# Editing an antibody Fv against a Pseudomonas ABM domain-containing protein

Target, an ABM domain-containing protein from Pseudomonas: MSEQVSTLVFIKANDGPRVCTELENRLQQLVSQSLGEPGCLAYSLQRSLTDHHLWLLQGTWQSTDALNAYLCQPPLQMLGGLLSERLVVEMDLHTFSGAVAQVEAVTSSPYAQAFA

Starting Fv, with heavy and light chains each numbered sequentially: VH: DVQLQESGPSLVKPSQTLSLTCSVTGDSIAGQQSSWIRKFPGNRLEYMGYVVADGSTYYNPSLKSRISITRDTSKNQYYLDLNSVTTEDTATYYCANGGLFYWGQGTLVTVSA VL: DIVLTQSPATLSVTPGNSVSLSCRASQSINQFLHWYQQKSHESPRLLIKYATQSLSGIPSRFSGSGSGTDFTLSINSVETEDFGMYFCQQNNNKPITFGGGTKLEIK

Backbone model:
Amino acid sequence: MSEQVSTLVFIKANDGPRVCTELENRLQQLVSQSLGEPGCLAYSLQRSLTDHHLWLLQGTWQSTDALNAYLCQPPLQMLGGLLSERLVVEMDLHTFSGAVAQVEAVTSSPYAQAFA
Amino acid sequence: DVQLQESGPSLVKPSQTLSLTCSVTGDSIAGQQSSWIRKFPGNRLEYMGYVVADGSTYYNPSLKSRISITRDTSKNQYYLDLNSVTTEDTATYYCANGGLFYWGQGTLVTVSA
Amino acid sequence: DIVLTQSPATLSVTPGNSVSLSCRASQSINQFLHWYQQKSHESPRLLIKYATQSLSGIPSRFSGSGSGTDFTLSINSVETEDFGMYFCQQNNNKPITFGGGTKLEIK
Repeated sequence: MSEQVSTLVFIKANDGPRVCTELENRLQQLVSQSLGEPGCLAYSLQRSLTDHHLWLLQGTWQSTDALNAYLCQPPLQMLGGLLSERLVVEMDLHTFSGAVAQVEAVTSSPYAQAFA
Repeated sequence: DVQLQESGPSLVKPSQTLSLTCSVTGDSIAGQQSSWIRKFPGNRLEYMGYVVADGSTYYNPSLKSRISITRDTSKNQYYLDLNSVTTEDTATYYCANGGLFYWGQGTLVTVSA
Repeated sequence: DIVLTQSPATLSVTPGNSVSLSCRASQSINQFLHWYQQKSHESPRLLIKYATQSLSGIPSRFSGSGSGTDFTLSINSVETEDFGMYFCQQNNNKPITFGGGTKLEIK
């Protein structure tokens, strides 16, 4: 019996001019690439309201098998490059049972328009 | 066994809306990226856009606001609407699911007066 | 936009011989390069993902190599069912783009 699982990746941006602009571009590309992986049900990028250097990637996966396959794929591996390129100072990956709870449409999110 | 089938008109007049349906059997579209791709005369492929499980879409900027991709998971179908077509939109249209893993057979759409 | 240039445009080969098909990107796309086969009157079929990753159900005679800007699809001991079009595709940058294709035909 397949149960949905989720990923949360907390990303702390480095200081510097244009770092957040470049980081957002790179993370948006990662979102697009991850949405193309088999079994990806949702994938989004959000920025903390209280710490503007903190970003969150959220993914929902059809099954543990889909998530495990994704963990070995280049979109996620390229996150390590962000550290070596000094765009980020730390990243924390967490995986959870269950899906990210569905939220009513949030018009401030770049992805909320897909729910309207 | 996953199968995709495009359906819709084979002839559309300029300035009209081209509307196509992709019907999927053998797997649910709910867990998959659902895409449209077209192949022009001369074998040039263009990625048009996708819709994913949470309803998020991506559209090729070359199509600007002319394109809409939607889905109906209860029918296991997804749709392409391309507005204000011209003869340059003549192409074979493919649907693809699971990213670009499963493809339909393609349907030729001719835009002609 | 990332331009993918495939060469040669047409490649003639006698079954049993091996061939290499080239795909060159206008800028680095890392390993985000995928190969497709399209036979006459059929839909495209994914052969190789992420430049080098084999897929279940694809014959082992197909292999991919390269990263960055220079990529190769190799077919060892070409079989008669291998003739058709081959396309590369990148998803490193939006918009997603395809190469112009290589036609593999019998010599």

All structures and outcomes here are computed rather than measured, so real binding may differ.

## 1. Heavy V52N

Heavy Val52, in CDR-H2, rests against target Leu35. On a quick pass, V52N seems to hurt predicted binding badly, and the starting Fv remains the working design. No reliable pose emerges. A polar amide may be a poor substitute for this hydrophobic contact in the present setting, though that need not hold in other surroundings.

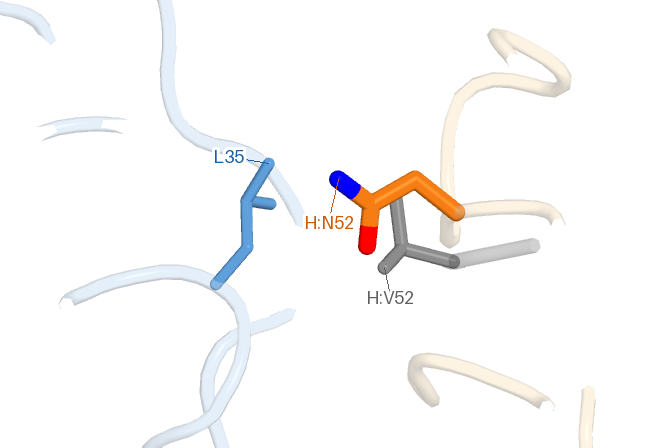
Heavy V52N overlaid on the earlier pose near target Leu35, with the old side chain gray, the new one orange and the target's residues blue. Dashes in these pictures mark polar contacts in a single prediction; the discussion ignores those that don't recur across predictions.

## 2. Heavy V52F/D54L, light N30I

Heavy Val52 touches target Leu35, while heavy Asp54 meets target Ala42 and forms a backbone hydrogen bond with Leu41. Light Asn30 lies against target Met78. With these edits in, predicted affinity falls sharply, and they are dropped. The binder has no dependable placement. The larger hydrophobic groups may crowd the interface, but no single edit can be blamed.

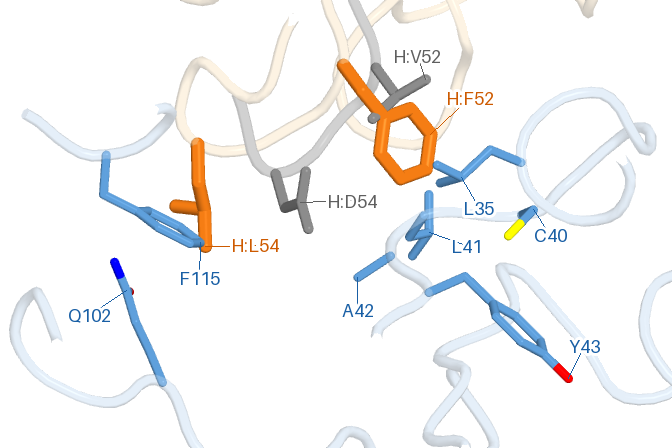
Heavy V52F/D54L overlaid on the earlier pose near target Leu35, Leu41 and Ala42.

## 3. Heavy Q33D

Consider Q33D, at a CDR-H1 glutamine that sits against target Gly36. Relative to the working design, predicted affinity is greatly lowered, so the glutamine stays. The pose is unresolved. Aspartate is shorter and charged, and may be costly to shield from water beside a glycine, which offers no countercharge.

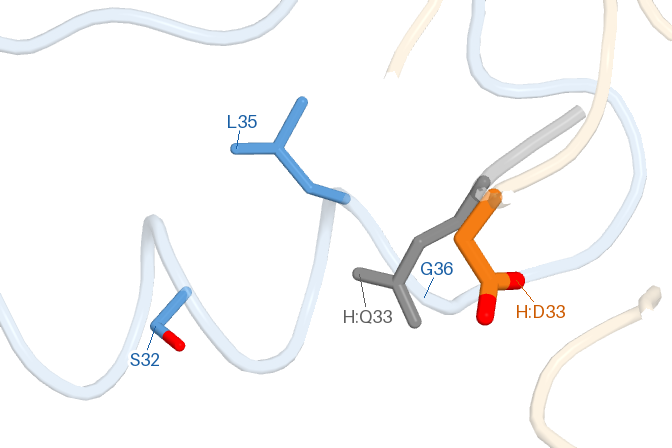
Heavy Q33D with target Ser32, Leu35 and Gly36.

## 4. Heavy G31S

Heavy Gly31 only grazes target Gly39, Cys40, Leu41 and Gln62. At first look, G31S seems neutral for predicted binding, and it is not kept. The serine hydrogen-bonds to target Gln4 in a different pose. A new polar contact may do little more than replace bonds to water.

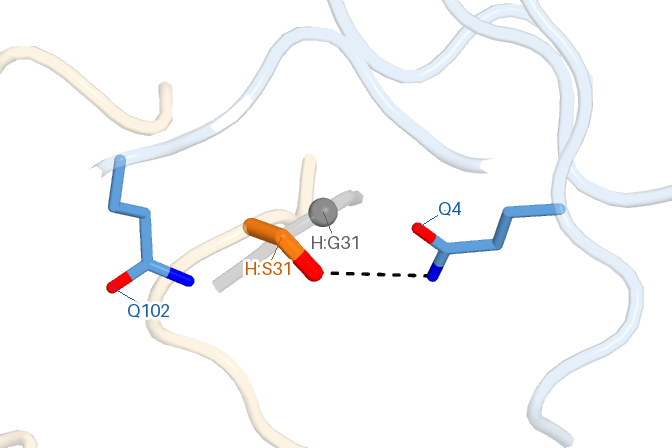
Heavy G31S near target Gln4 and Gln102, with the old binder overlaid on the new pose.

## 5. Heavy V52T/F101A, light N93Q

Heavy Val52 contacts target Leu35, heavy Phe101 has no consistent partner, and light Asn93 brushes target Gln29. When these edits go in, predicted affinity holds about level, and the working design is unchanged.

In a shifted pose, light Gln93 settles against target Gln29. Heavy Thr52 hardly reaches target Leu35, heavy Ala101 makes no steady contact, and heavy Gln33 leaves target Gly36. The gain and the losses may cancel.

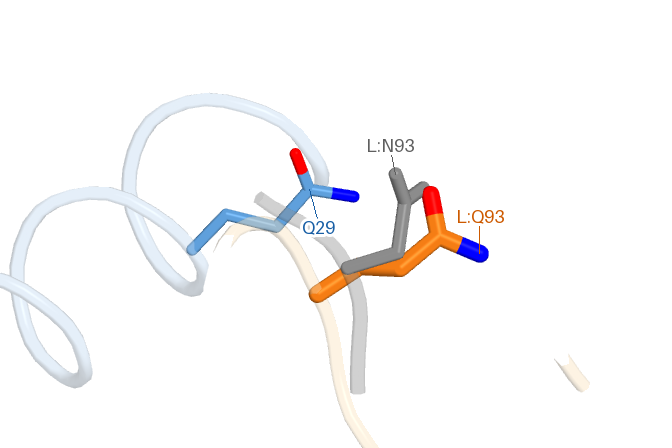
Light N93Q with target Gln29.

## 6. Heavy Q32N, light N92T/N93H

Consider these three together. Heavy Gln32 skims target Gly39, the backbone of light Asn92 hydrogen-bonds to target Gln33, and light Asn93 grazes target Gln29. Modelled affinity is much lower than the working design's, and the set is discarded. There is no trustworthy pose. Branched threonine could disturb the CDR-L3 backbone, but its effect is not isolated.

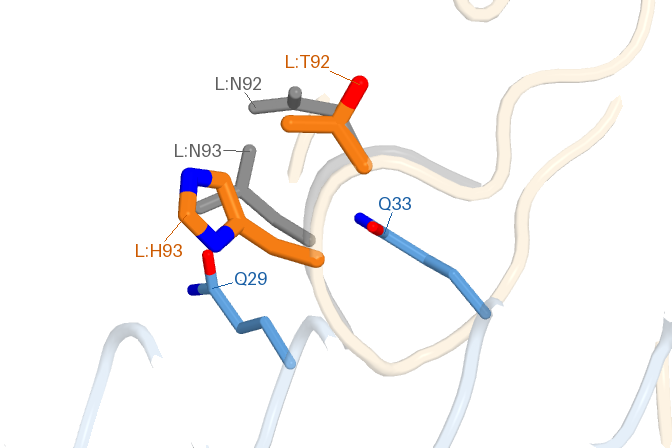
Light N92T/N93H overlaid on the earlier pose near target Gln29 and Gln33.

## 7. Heavy S56F

Heavy Ser56, in CDR-H2, has no lasting contact with the target. A quick check suggests S56F hurts predicted binding, so serine stays. The variant cannot be placed with confidence, and with no old contact to lose, the contacts do not explain the decline.

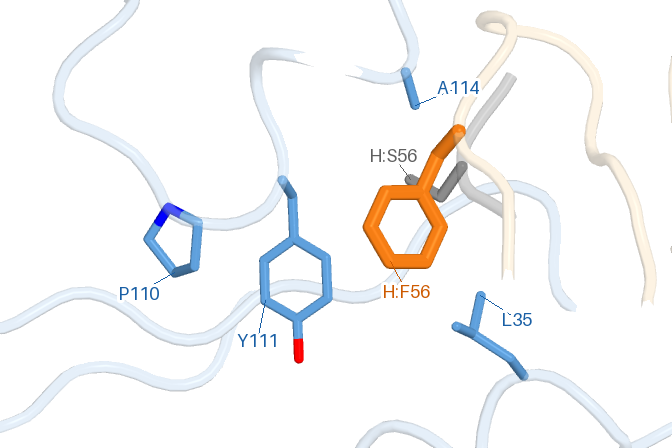
Heavy S56F overlaid on the earlier pose near target Leu35, Pro110, Tyr111 and Ala114.

## 8. Heavy G55K/G99D, light N30V/N92Q

Heavy Gly55 has no regular partner, and heavy Gly99 just reaches target Gly36. Light Asn30 contacts target Met78, and the light Asn92 backbone bonds to target Gln33. Put all four edits in and expected affinity drops steeply; none is kept. No clear pose results. Replacing two glycines with charged residues may strain their loops, although the light edits could also be responsible.

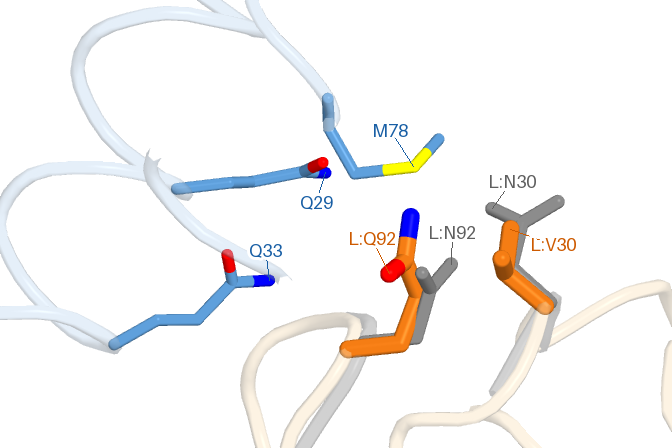
Light N30V/N92Q overlaid on the earlier pose near target Gln29, Gln33 and Met78.

## 9. Heavy Q33R

Consider arginine in place of heavy Gln33, which lies against target Gly36. Predicted affinity ends up far below the working design's, and the edit is rejected. The placement is uncertain. Since both charges fare badly here, the site probably prefers a neutral side chain of about glutamine's size.

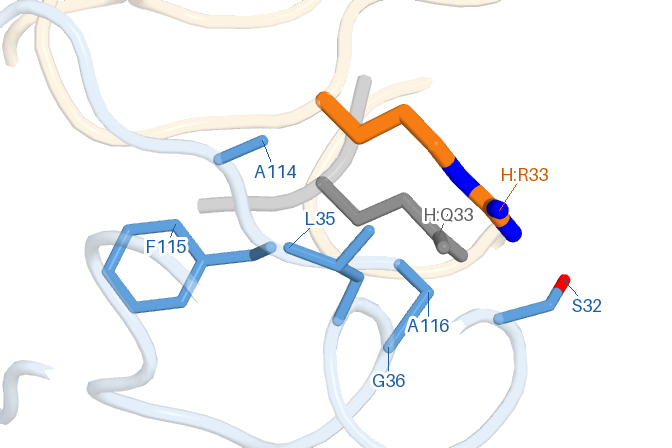
Heavy Q33R with target Ser32, Leu35, Gly36 and Phe115.

## 10. Light K94L

Light Lys94, in CDR-L3, makes only glancing contact with target Gln28 and Ser32. On a quick pass, K94L seems to help predicted binding, and it enters the working design. The leucine fits against target Ser32. It plausibly covers this part of the helix without the cost of pulling a charge out of water.

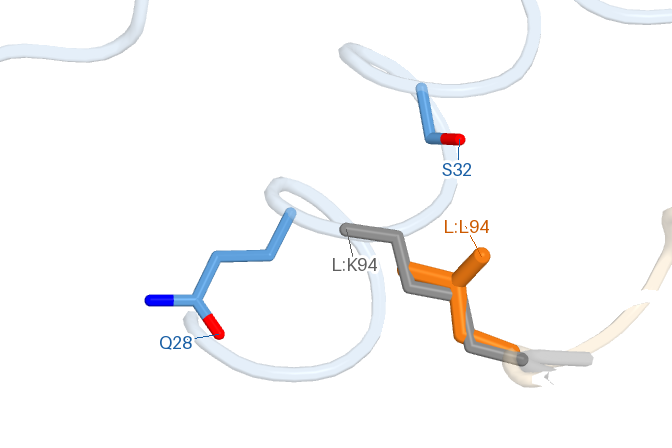
Light K94L with target Gln28 and Ser32.

## 11. Heavy V52N

Heavy Val52 still rests on target Leu35, now with light Leu94 in place. When V52N goes into this binder, predicted affinity rises, and the edit is carried forward.

The pose shifts, leaving heavy Asn52 in faint contact with target Gln28. Heavy Gln33 now touches and hydrogen-bonds to target Ser32, and heavy Tyr50 bonds to target Gln28, while light Asn92 loses its backbone bond to target Gln33. Only light K94L separates this from variant 1, so the leucine apparently permits an arrangement in which asparagine is useful.

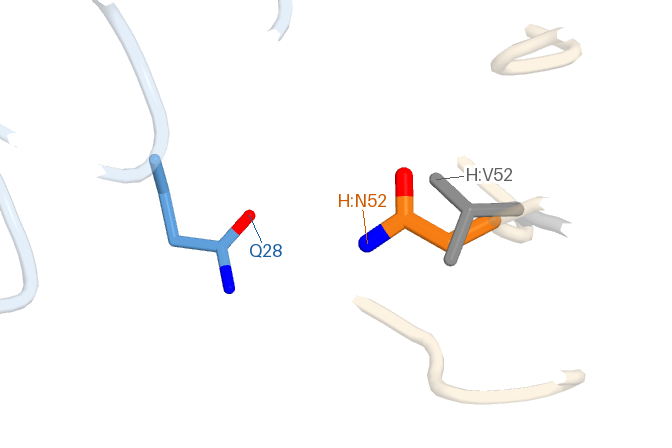
Heavy V52N near target Gln28, with the old binder overlaid on the new pose.

## 12. Heavy A30F/Y50D, light Y50R/N93Y

Consider a set that replaces two interface tyrosines. Heavy Tyr50 hydrogen-bonds to target Gln28; light Tyr50 bonds to target Glu37 and lies against it, Pro74 and Pro75. Heavy Ala30 grazes target Gln102, and light Asn93 skims target Glu22, Asn25, Arg26 and Gln29.

Computed affinity is sharply lowered, and the working design stands. No credible pose is found. Losing two rings that combine packing surface with a hydrogen-bonding hydroxyl is a plausible cause, but so is the added bulk elsewhere.

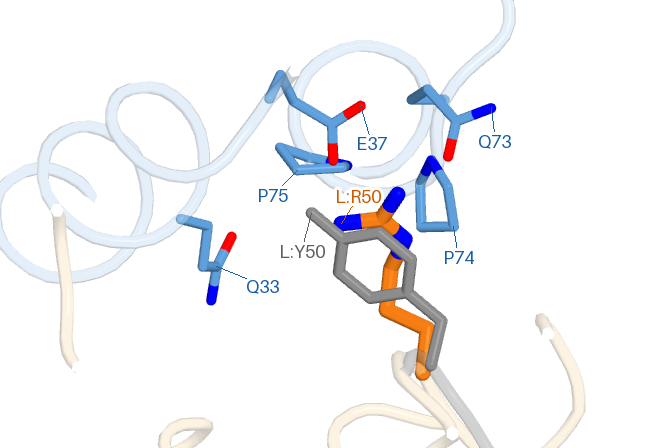
Light Y50R overlaid on the earlier pose near target Glu37, Pro74 and Pro75.

## 13. Heavy A53Y

In the current pose, heavy Ala53 only brushes target Val103. At first look, A53Y seems to hurt predicted binding severely, and it is set aside. The variant finds no settled pose. This arrangement of CDR-H2 may leave no suitable space for a large ring.

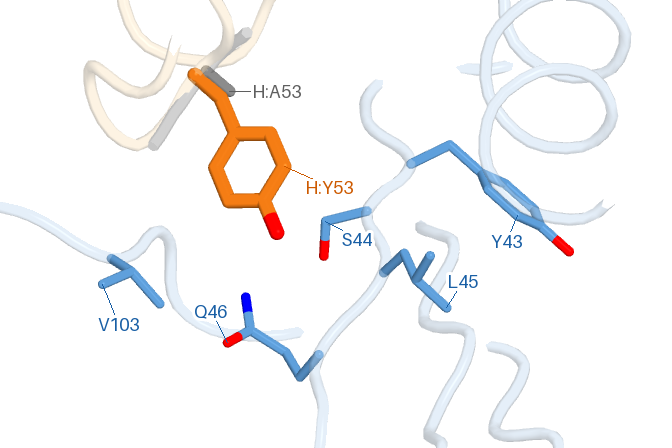
Heavy A53Y overlaid on the earlier pose near target Tyr43, Gln46 and Val103.

## 14. Heavy D54H, light N93D/L94A

Heavy Asp54 hardly touches target Gln46, and light Asn93 loosely borders target Glu22, Asn25, Arg26 and Gln29. Light Leu94 contacts target Asn25 and Gln29, with a backbone hydrogen bond to the former. With the three edits in, predicted affinity rises, and this becomes the working design.

The pose shifts again. Heavy His54 lies against target Ala42, Thr60 and Val100 and hydrogen-bonds to Thr60. Light Asp93 contacts and bonds to target Gln29, while light Ala94 grazes target Ser32. Heavy Ala53 gains packing and a backbone-to-backbone bond with target Leu41. Heavy Tyr50 trades its bond to target Gln28 for contact with Leu35, and heavy Gln33 lets go of target Ser32. Histidine's polar ring may suit this partly hydrophobic strand surface better than a carboxylate, though the edits cannot be credited separately.

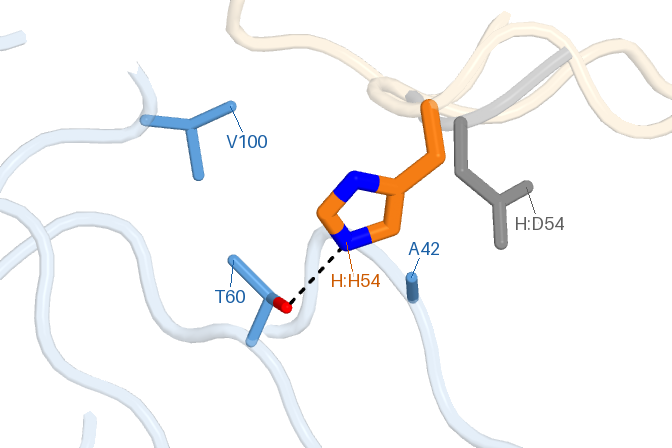
Heavy D54H near target Ala42, Thr60 and Val100, with the old binder overlaid on the new pose.

## 15. Heavy I29A/A53Y, light D93Q/A94L

Consider these four. Heavy Ile29 has no stable target contact, while heavy Ala53 touches target Leu41 and pairs with its backbone. Light Asp93 contacts and bonds to target Gln29, and light Ala94 brushes target Ser32. Relative to the working design, predicted affinity is raised, and all four are carried forward.

Heavy Tyr53 keeps the backbone bond, lies against target Gln4, Leu41 and Ala99, and hydrogen-bonds to Gln4. Light Gln93 retains the bond to target Gln29; heavy Ala29 and light Leu94 add no contacts. Heavy Gln33 now bonds to the backbone of target Cys40 and meets Leu41, and heavy His54 reaches target Gln102. Light Asn91 loses a side-chain bond to the backbone of target Gln33.

Unlike in variant 13, heavy position 53 starts beside target Leu41, which probably gives the ring room. The accompanying edits may also contribute.

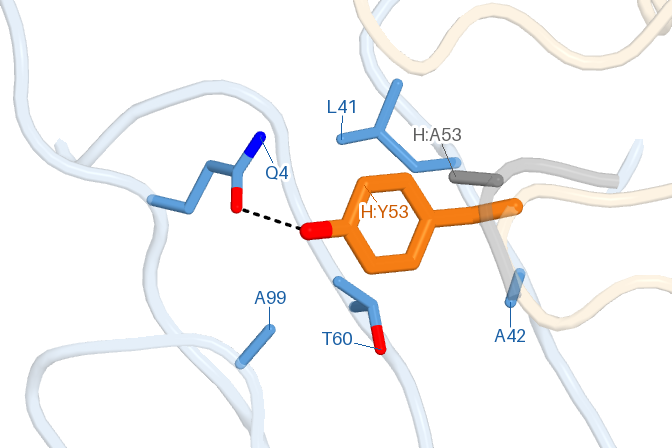
Heavy A53Y with target Gln4, Leu41 and Ala99.

## 16. Light N30G/Y50W/N91I/L94A

Light Asn30 meets target Met78, and light Tyr50 bonds to target Glu37 while covering it, Gln73, Pro74 and Pro75. The light Asn91 backbone bonds to target Ser32 and Gln33, and light Leu94 skims target Ser32. A quick check suggests the set greatly harms predicted binding, so it is dropped. No reliable pose remains. Tryptophan lacks tyrosine's hydroxyl and glycine has no side chain to pack, so several contacts may fail together.

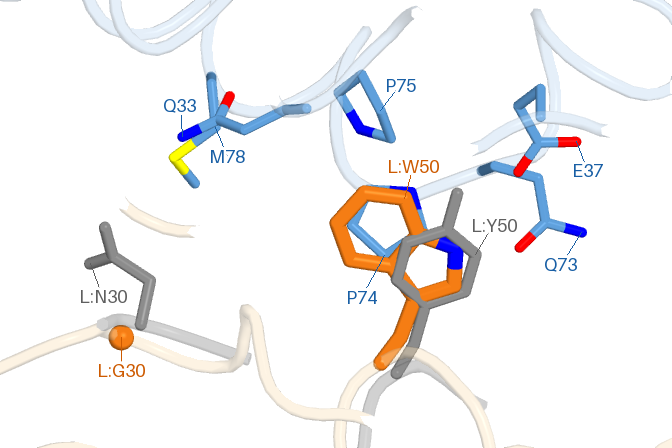
Light N30G/Y50W overlaid on the earlier pose near target Glu37, Pro74, Pro75 and Met78.

## 17. Heavy A30K, light F32A/L94S

Light Phe32 nestles among target Gln33, Pro74, Pro75 and Met78. Heavy Ala30 grazes target Gln62, and light Leu94 brushes target Ser32. When these edits go in, predicted affinity falls a long way, and the working design is retained. The complex has no convincing pose. Removing the ring from a largely hydrophobic patch is the likeliest cause, though it is not tested alone.

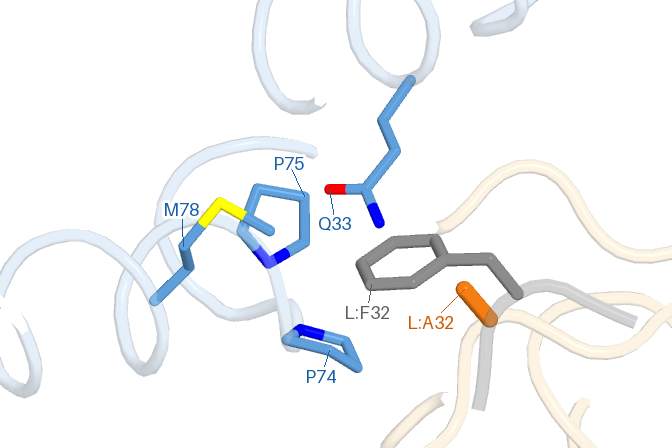
Light F32A with target Gln33, Pro74, Pro75 and Met78.

## The final design and what the target favors

The best design is variant 15, predicted to bind far better than the start, with a confidently modelled interface. Its net edits are heavy I29A/V52N/A53Y/D54H and light N93Q/K94L.

Final Fv: VH: DVQLQESGPSLVKPSQTLSLTCSVTGDSAAGQQSSWIRKFPGNRLEYMGYVNYHGSTYYNPSLKSRISITRDTSKNQYYLDLNSVTTEDTATYYCANGGLFYWGQGTLVTVSA VL: DIVLTQSPATLSVTPGNSVSLSCRASQSINQFLHWYQQKSHESPRLLIKYATQSLSGIPSRFSGSGSGTDFTLSINSVETEDFGMYFCQQNNQLPITFGGGTKLEIK

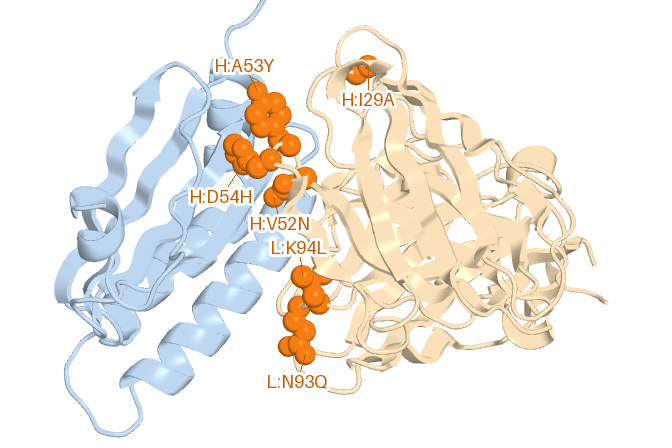
The whole final complex, with the target pale blue, the binder pale orange and the side chains that differ from the start as orange spheres.

On the light chain, the predictions favor aromatic rings over target Pro74 and Pro75: light Phe32, which also covers target Met78, and light Tyr50, whose hydroxyl can bond to target Glu37. Amides surround them, with light Asn30, Gln31 and Gln53 meeting target Met78, Gln77 and Gln73, respectively. Light Asn91, Asn92 and Gln93 hydrogen-bond along the target helix bearing Gln29, Ser32 and Gln33, and leucine is preferred to lysine at light 94.

On the heavy chain, they favor polar rings against the target's strands, with heavy Tyr53 at target Leu41 and heavy His54 at target Thr60. Heavy Tyr50 covers target Leu35, and neutral heavy Gln33 bonds to the backbone of target Cys40.

They disfavor either charge at heavy 33, phenylalanine at heavy 56, and combinations that replace light Phe32 or Tyr50. Heavy Asn52 and Tyr53 are favored only in certain company, so an edit that fails in one design can be worth revisiting once the rest of the interface changes.